# A helical minibinder against an AraC family regulator

A tyrosine in a loop stood out at this site, beside a helical surface that mixed hydrophobic side chains with charged ones. The target was an AraC family transcriptional regulator from Enterobacterales, possibly a single domain of it, and the binder was a 76-residue miniprotein. All structures and binding effects here were predicted by computation, and none was measured.

Target: MKVSKMEQSRMFITSIIILLERYIKQPISIINLIDKTGYSRWYVQRRFCSLTGMSMKSYIRSRKMTEAAKVLLSTDRKVLDIAVEYGYPEQQSFCRVFKNHYGVSPTTFRKANTPRDELWMSAEKLLVKFKSSDKSIS

Starting binder: SSKTEEALIKLTEEATEKVLTTKLSDRDVLAVVLLILKADRLLEKAQDKNEGNSQEEIIDLAEEMTKVVKKIFGDQ

The two are predicted to dock like this:
Amino acid sequence: MKVSKMEQSRMFITSIIILLERYIKQPISIINLIDKTGYSRWYVQRRFCSLTGMSMKSYIRSRKMTEAAKVLLSTDRKVLDIAVEYGYPEQQSFCRVFKNHYGVSPTTFRKANTPRDELWMSAEKLLVKFKSSDKSIS
Amino acid sequence: SSKTEEALIKLTEEATEKVLTTKLSDRDVLAVVLLILKADRLLEKAQDKNEGNSQEEIIDLAEEMTKVVKKIFGDQ
């Protein structure tokens, strides 16, 4: 029996997402690690987008905004400290990206105390599309 | 020769499932994931245009995958 193209795509996407989640704050390190596999970074980025419908950069950004929202709601950490943790050296840049994602500033988001989890991105949400299906029903 | 490709595919599927279901150190996760990606790359090459050198690489990688999987997951 031969493995389908869907199963090979699942193995590729799962592996890339595992790397992205483990190294979300250090994307340069991820690209360097992928180079050791014999894949070019252009091929990996193109294939990721083709399979998922979003760029790796957009996925990373959405994941960072999701984790930042969780930290804003569960702690009283300063917005600047959160911004730096997620790779934004200036608070203004972080706040702009956060507002584009959630429609409000981080300070307003924390005050409202509304999770907006319909806007959260997770590895599970993306991987459900590639879930290995058991065809036992048919 | 297609038997060696099928063996690598099956090992790679097993490794993928184990990484998802086992709590591992970052070093061990990285080691297994890099092998999975190398296997995906090699199998893609074999599917496009098959040359004799690909078969030897497939066998070597299958052996390496088996050793790494046993080392990381086999001592329970």
């Amino acid at each position: 029996m031969k493995v389908s193209k869907m199963e090979q795509s699942r193995m590729f996407i799962t592996s890339i997402i595992i790397l992205l989640e483990r190294y979300i704050k250090q994307p340069i390190s991820i690209i360097n690690l992928i180079d050791k596999t014999g894949y070019s970074r252009w091929y990996v980025q193109r294939r990721f987008c083709s399979l998922t419908g979003m760029s790796m950069k957009s996925y990373i950004r959405s994941r960072k905004m999701t984790e930042a929202a969780k930290v804003l709601l569960s702690t009283d950490r300063k917005v600047l400290d959160i911004a730096v943790e997620y790779g934004y050296p200036e608070q203004q840049s972080f706040c702009r990206v956060f507002k584009n994602h959630y429609g409000v500033s981080p300070t307003t988001f924390r005050k409202a105390n509304t999770p907006r989890d319909e806007l959260w991105m997770s590895a599970e949400k993306l991987l459900v599309k590639f879930k290995s299906s058991d065809k036992s029903i048919s | 020769s297609s038997k060696t490709e099928e063996a690598l595919i099956k090992l790679t599927e097993e490794a993928t499932e184990k990484v998802l279901t086992t709590k591992l150190s970052d070093r061990d996760v990285l080691a297994v994931v890099l092998l999975i990606l190398k296997a995906d790359r090699l199998l893609e090459k074999a599917q496009d245009k098959n040359e004799g050198n690909s078969q030897e690489e497939i066998i070597d990688l299958a052996e390496e995958m088996t050793k790494v999987v046993k080392k990381i997951f086999g001592d329970q």

Binder helix 1 lay along target M11 and T14, while helix 2 ran from target R22 past L33 to the loop tyrosine, Y39. Each step mutated the parent, meaning the best binder so far, and was compared with it.

## The two contact helices

Step 1 combined T12L and L20M in helix 1, where the old residues rested on target M11 and T14, respectively. Predicted binding was essentially unchanged, and the parent was retained. Both replacements kept the same partners, and binder L37 gained target F12. These nonpolar side chains apparently filled the old roles without improving on them.

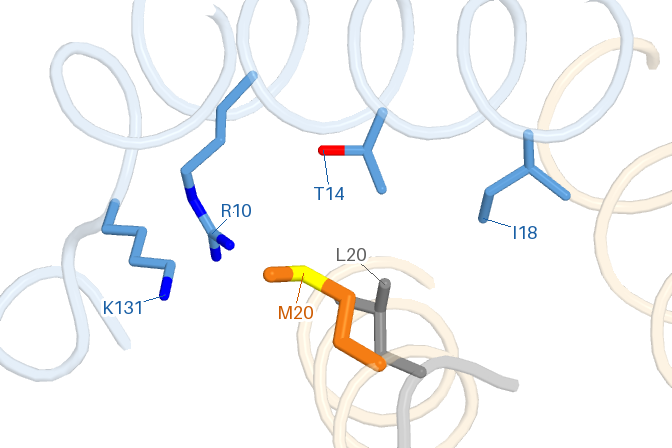
L20M beside target R10, T14, I18 and K131, with the old side chain gray, the new one orange and target residues blue. The close-ups each come from a single predicted structure, whose polar contacts are dashed; the discussion ignores those that don't recur across predictions.

Step 2 paired L34I and R41Q in helix 2. The leucine had touched target L33, and the arginine had lain against target G38 and Y39, hydrogen bonding to the loop. The pair was computed to be unfavorable and was dropped. The variant could not be placed reliably on the target, so neither mutation could be singled out.

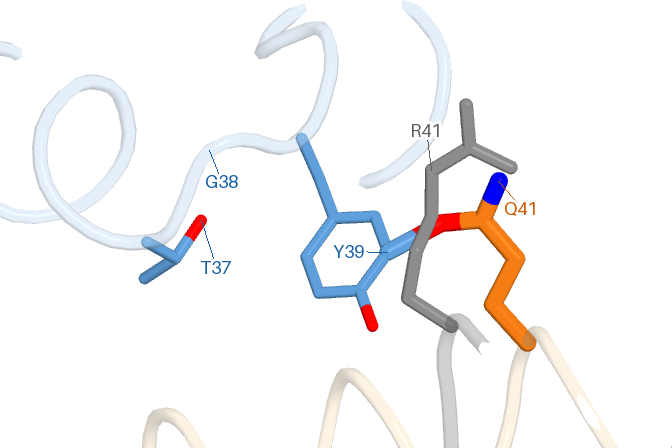
R41Q with target T37, G38 and Y39.

Step 3 introduced T12Y, at the threonine against target M11, and Q47L, at a helix 2 glutamine that grazed target Q8. This variant was predicted to bind more weakly and was set aside. Its binding geometry was also uncertain. A bulky ring may have crowded position 12, but Q47L could equally have been responsible.

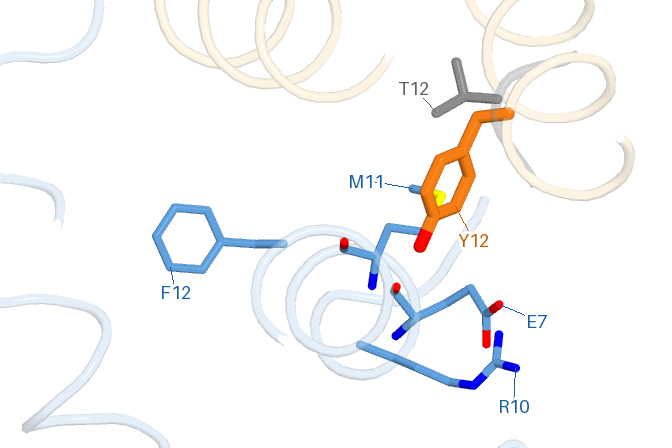
T12Y, overlaid on the earlier design's pose, with target E7, R10, M11 and F12.

Step 4 made E13L in helix 1. The glutamate had contacted target M11 and E7, bringing two negative charges close together. The mutation was predicted to stabilize the complex, and this design became the parent. Binder L13 kept the M11 contact and no longer touched E7. The gain probably came from relieving repulsion while giving the methionine a hydrophobic neighbor.

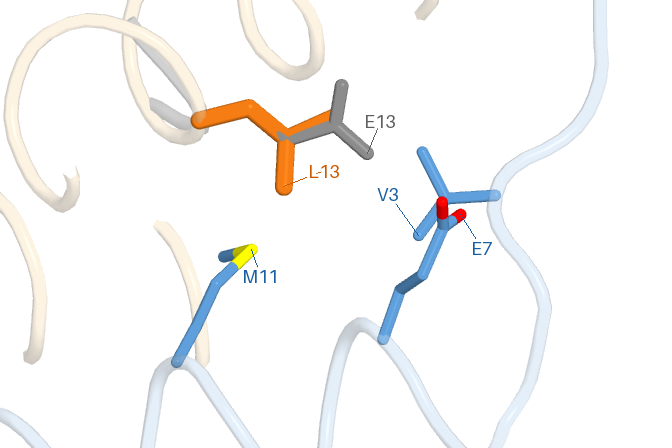
E13L with target V3, E7 and M11.

## The edges of the site and the methionine patch

Step 5 tested E6D, shortening a helix 1 side chain that hydrogen bonded to the backbone of target M1. The computed effect was neutral, and the parent stayed. Aspartate made no lasting contact, suggesting that this bond to the chain's end contributed little.

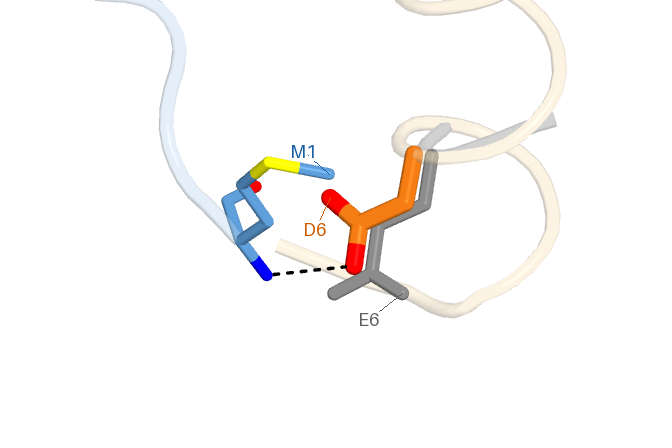
E6D with target M1.

In step 6, R41A trimmed the arginine, which in this parent leaned on target Y39. Predicted binding held steady, and the mutation was not adopted. Alanine still touched Y39, although binder E6 lost its bond to target M1. The long, charged side chain appeared dispensable.

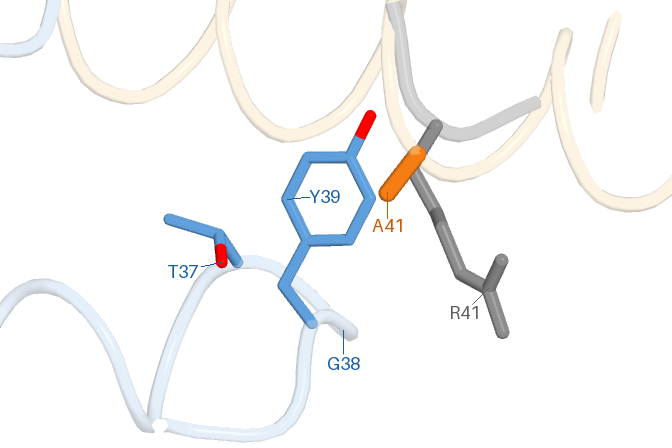
R41A with target T37, G38 and Y39.

Step 7 made T12V, exchanging a hydroxyl for a methyl group in the residue against target M11. Predicted binding was much weaker, so threonine stayed. Valine still touched M11, but neighboring binder L13 no longer did. Disturbed packing around the methionine may have contributed, though the contacts did not fully explain so large an effect. Losing the hydroxyl was an incomplete explanation too, since leucine had been tolerated in step 1, albeit alongside L20M in an earlier parent.

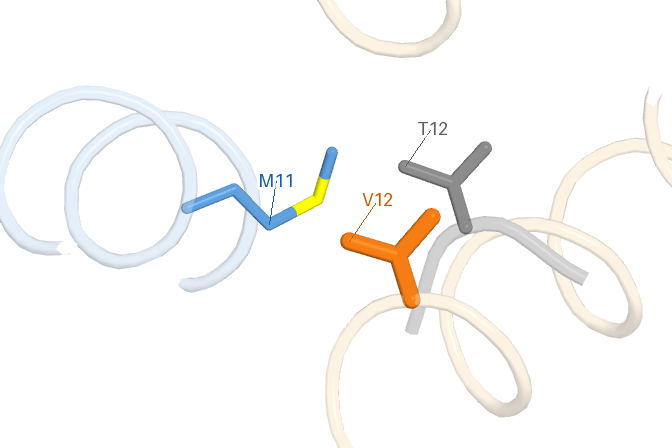
T12V with target M11.

## Along helix 2 and its preceding loop

Step 8 introduced E44D at a glutamate that hydrogen bonded to target Y43 and formed a salt bridge with target R47. The variant was predicted to bind about as tightly and was not kept. The shorter aspartate lost both interactions and only brushed target Q8, Y39 and Y43, so those bonds were probably worth little.

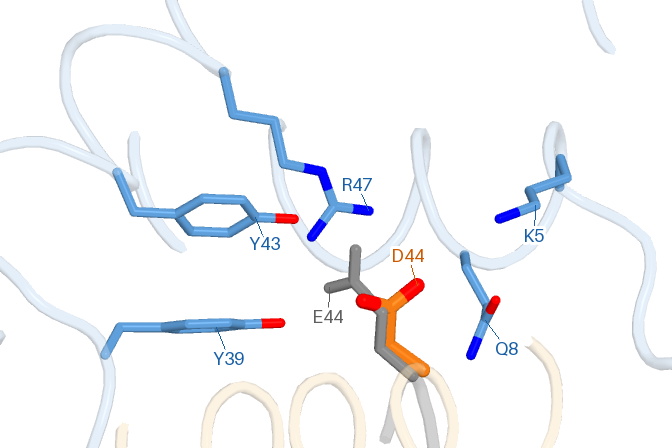
E44D with target K5, Q8, Y39, Y43 and R47.

Step 9 tried L34F, where the parent's leucine rested on target K36. It was computed to be unfavorable and was discarded. Phenylalanine reached target L33, K36 and T37. Elsewhere, binder E44 settled against target Y43 and binder Q47 bonded to target Q8, while binder E6 lost its bond to M1. The wider contact did not explain the loss, though the rigid ring may have fitted less comfortably than leucine.

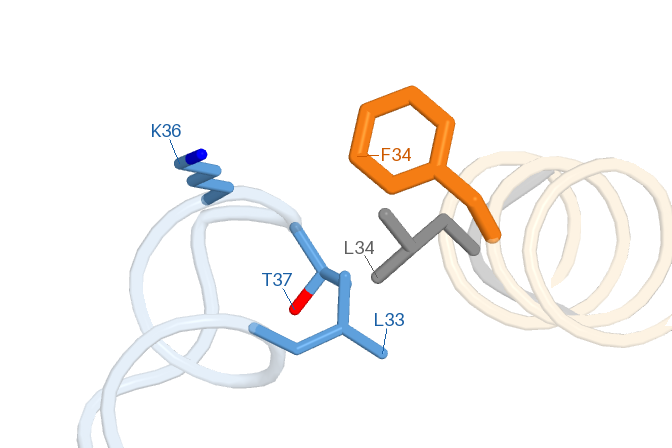
L34F with target L33, K36 and T37.

Step 10 combined L34V with K38Y. The leucine had contacted target K36, and the lysine had skimmed target K36 and T37. Together they were predicted to destabilize the complex, leaving the parent in place. Valine retained K36, and tyrosine hardly reached T37. Neither mutation was isolated, but every variant replacing binder L34 had fared worse, hinting that leucine's shape mattered. Valine and isoleucine also favor helices less than leucine does.

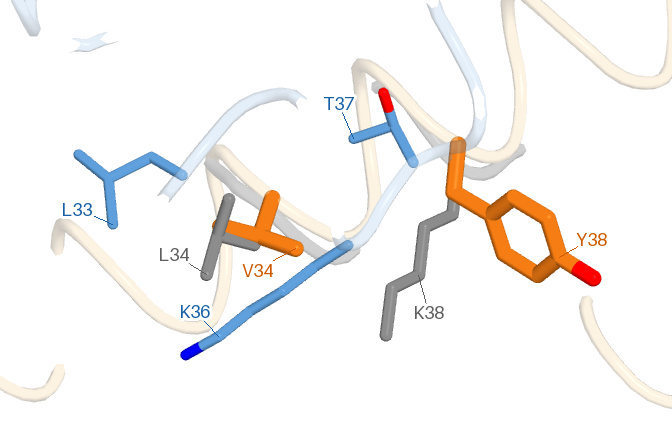
L34V and K38Y with target L33, K36 and T37.

Step 11 made S25H in the loop before helix 2, at a serine in marginal contact with target R22. Predicted binding barely moved, and serine was kept. Histidine found no stable partner, although binder Q47 bonded to target Q8. Position 25 seemed too peripheral to matter much.

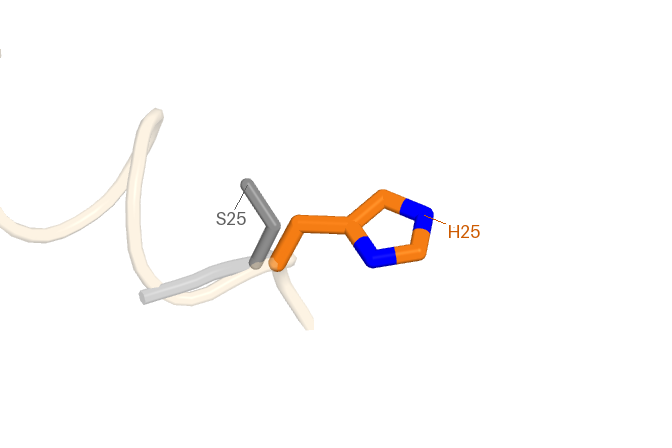
S25H, with no target residue near enough to be drawn.

## Around the tyrosine loop

Step 12 joined R41Y and E44S, replacing the arginine on target Y39 and the glutamate bonded to target Y43 and R47. The pair was computed to be neutral and was not carried forward. Binder Y41 lay against target G38 and Y39, the serine made only glancing contacts, and binder D40 gained target F12. This matched the tolerance already seen at both positions.

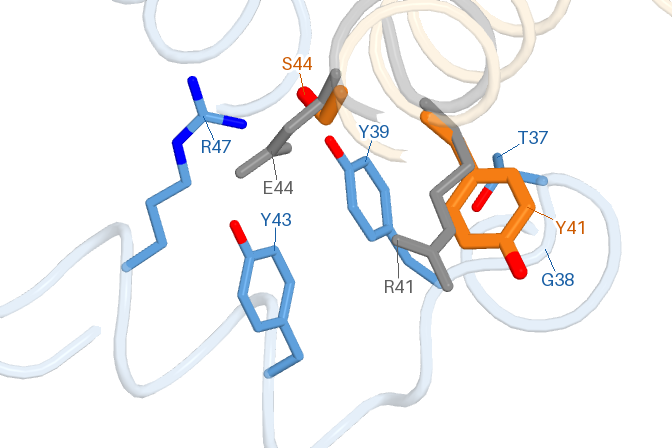
R41Y and E44S with target T37, G38, Y39, Y43 and R47.

Step 13 made D40N in helix 2. The aspartate had hydrogen bonded to target Y39 and paired with the charge of target R47. The variant was predicted to bind more tightly and became the parent. Asparagine gave up the salt bridge but kept the Y39 bond, contacted target Q8 and M11, and bonded to the Q8 backbone. Binder L37 and E44 also gained packing on Y39, and binder I9 on target K2. Unlike a carboxylate, an amide can donate a hydrogen bond to a backbone carbonyl, and it is less costly to bury. Both properties probably helped.

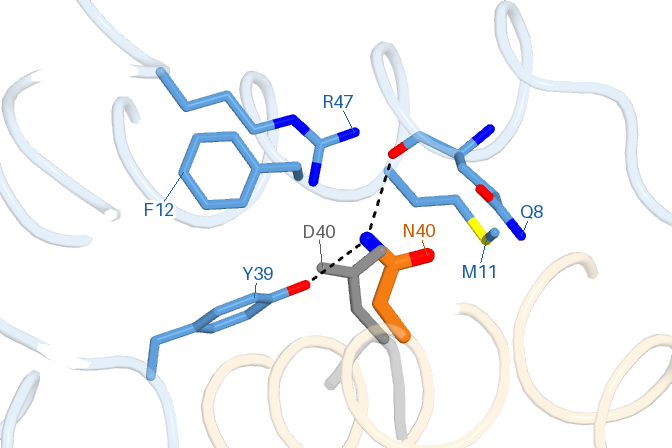
D40N with target Q8, M11, F12, Y39 and R47.

## The target's N-terminal stretch and the neighboring loop

Step 14 tried K10R at a helix 1 lysine lying against target M1. Predicted binding was similar, so lysine remained. Arginine made the same contact, as might be expected of another long, positive side chain.

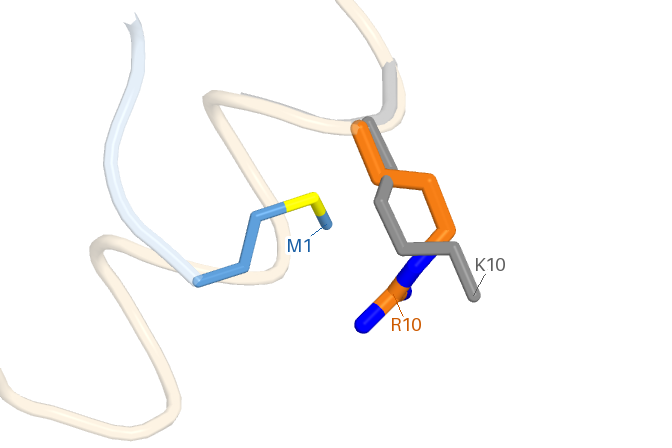
K10R with target M1.

In step 15, E44G removed a side chain that now packed and hydrogen bonded with target Y39 and formed a salt bridge with target R47. The computed change was negligible, and the parent stood. Glycine merely grazed target Q8. Binder N40 lost its Y39 bond, and binder Q47 traded its Q8 bond for contact with target K2. These polar links therefore seemed individually unimportant.

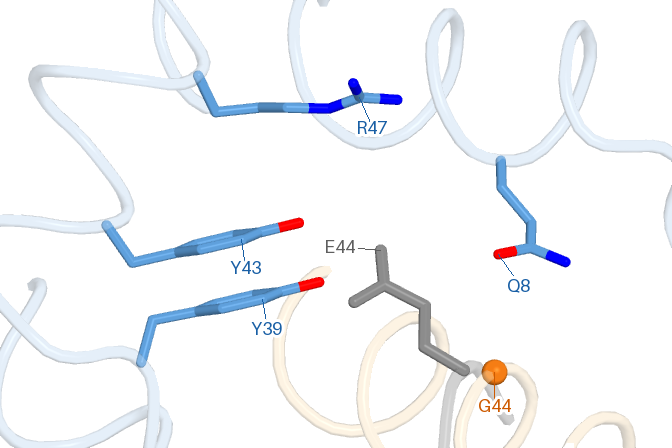
E44G with target Q8, Y39, Y43 and R47.

Step 16 made R41K, where arginine contacted target G38 and Y39 and hydrogen bonded to both. Predicted binding was comparable, and arginine was retained. Lysine kept the packing and the bond from its own backbone to Y39, but lost the G38 bond, while binder E44 stopped packing on Y39. Side-chain identity again seemed to matter little here.

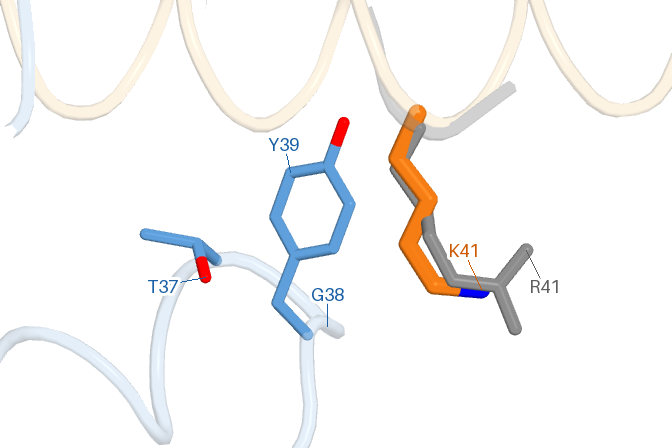
R41K with target T37, G38 and Y39.

Step 17 combined I9F and T16L in helix 1. The isoleucine had touched target M1, K2 and V3, and the threonine target M11. Predicted binding was stronger, and both mutations were kept. Phenylalanine extended its reach to target E7 and M11, while leucine spanned M11 and T14. Binder E6, L13 and L30 gained target K2, M1 and Y23, respectively. The E6 bond to M1, the R41 backbone bond to Y39 and binder V19's contact with target I18 disappeared. Fuller hydrophobic coverage of M11 was a plausible cause, though credit could not be divided between the mutations.

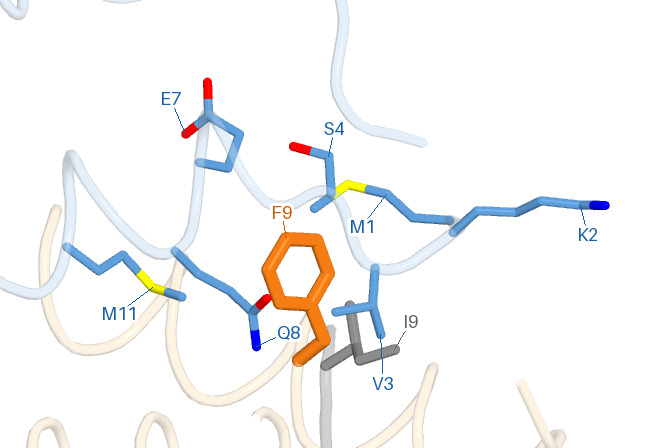
I9F with target M1, K2, V3, S4, E7, Q8 and M11.

## The assembled interface

The best design carried I9F, E13L, T16L and D40N. It was predicted to bind far more tightly than the starting binder, with a confidently modelled interface.

Final binder: SSKTEEALFKLTLEALEKVLTTKLSDRDVLAVVLLILKANRLLEKAQDKNEGNSQEEIIDLAEEMTKVVKKIFGDQ

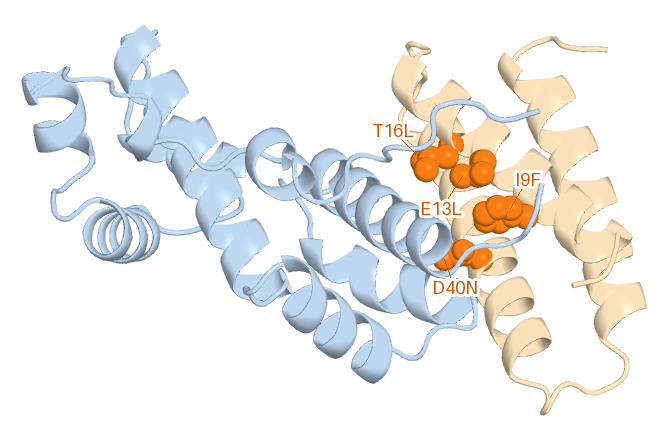
The whole final complex, with the target pale blue, the binder pale orange and side chains that differ from the start as orange spheres.

The predictions favored a largely hydrophobic surround for target M11: leucine at binder position 13, phenylalanine at 9 together with leucine at 16, and threonine retained at 12. On helix 2, they favored a neutral amide at 40, within reach of the target Q8 backbone, and leucine at 34.

Binder L30, V33 and L37 supplied further nonpolar packing, while binder E17 and D26 formed salt bridges with target R10 and R22. These positions were never mutated, so their importance was inferred only from the structures. Binder positions 6, 10, 25, 41 and 44 tolerated substitution with no predicted gain.

The predictions argued against an acid at 13 next to target E7, valine at 12 and phenylalanine at 34, with less certain evidence against tyrosine at 12 and beta-branched residues at 34. Overall, they favored a close fit around the target methionine over preserving peripheral hydrogen bonds and salt bridges.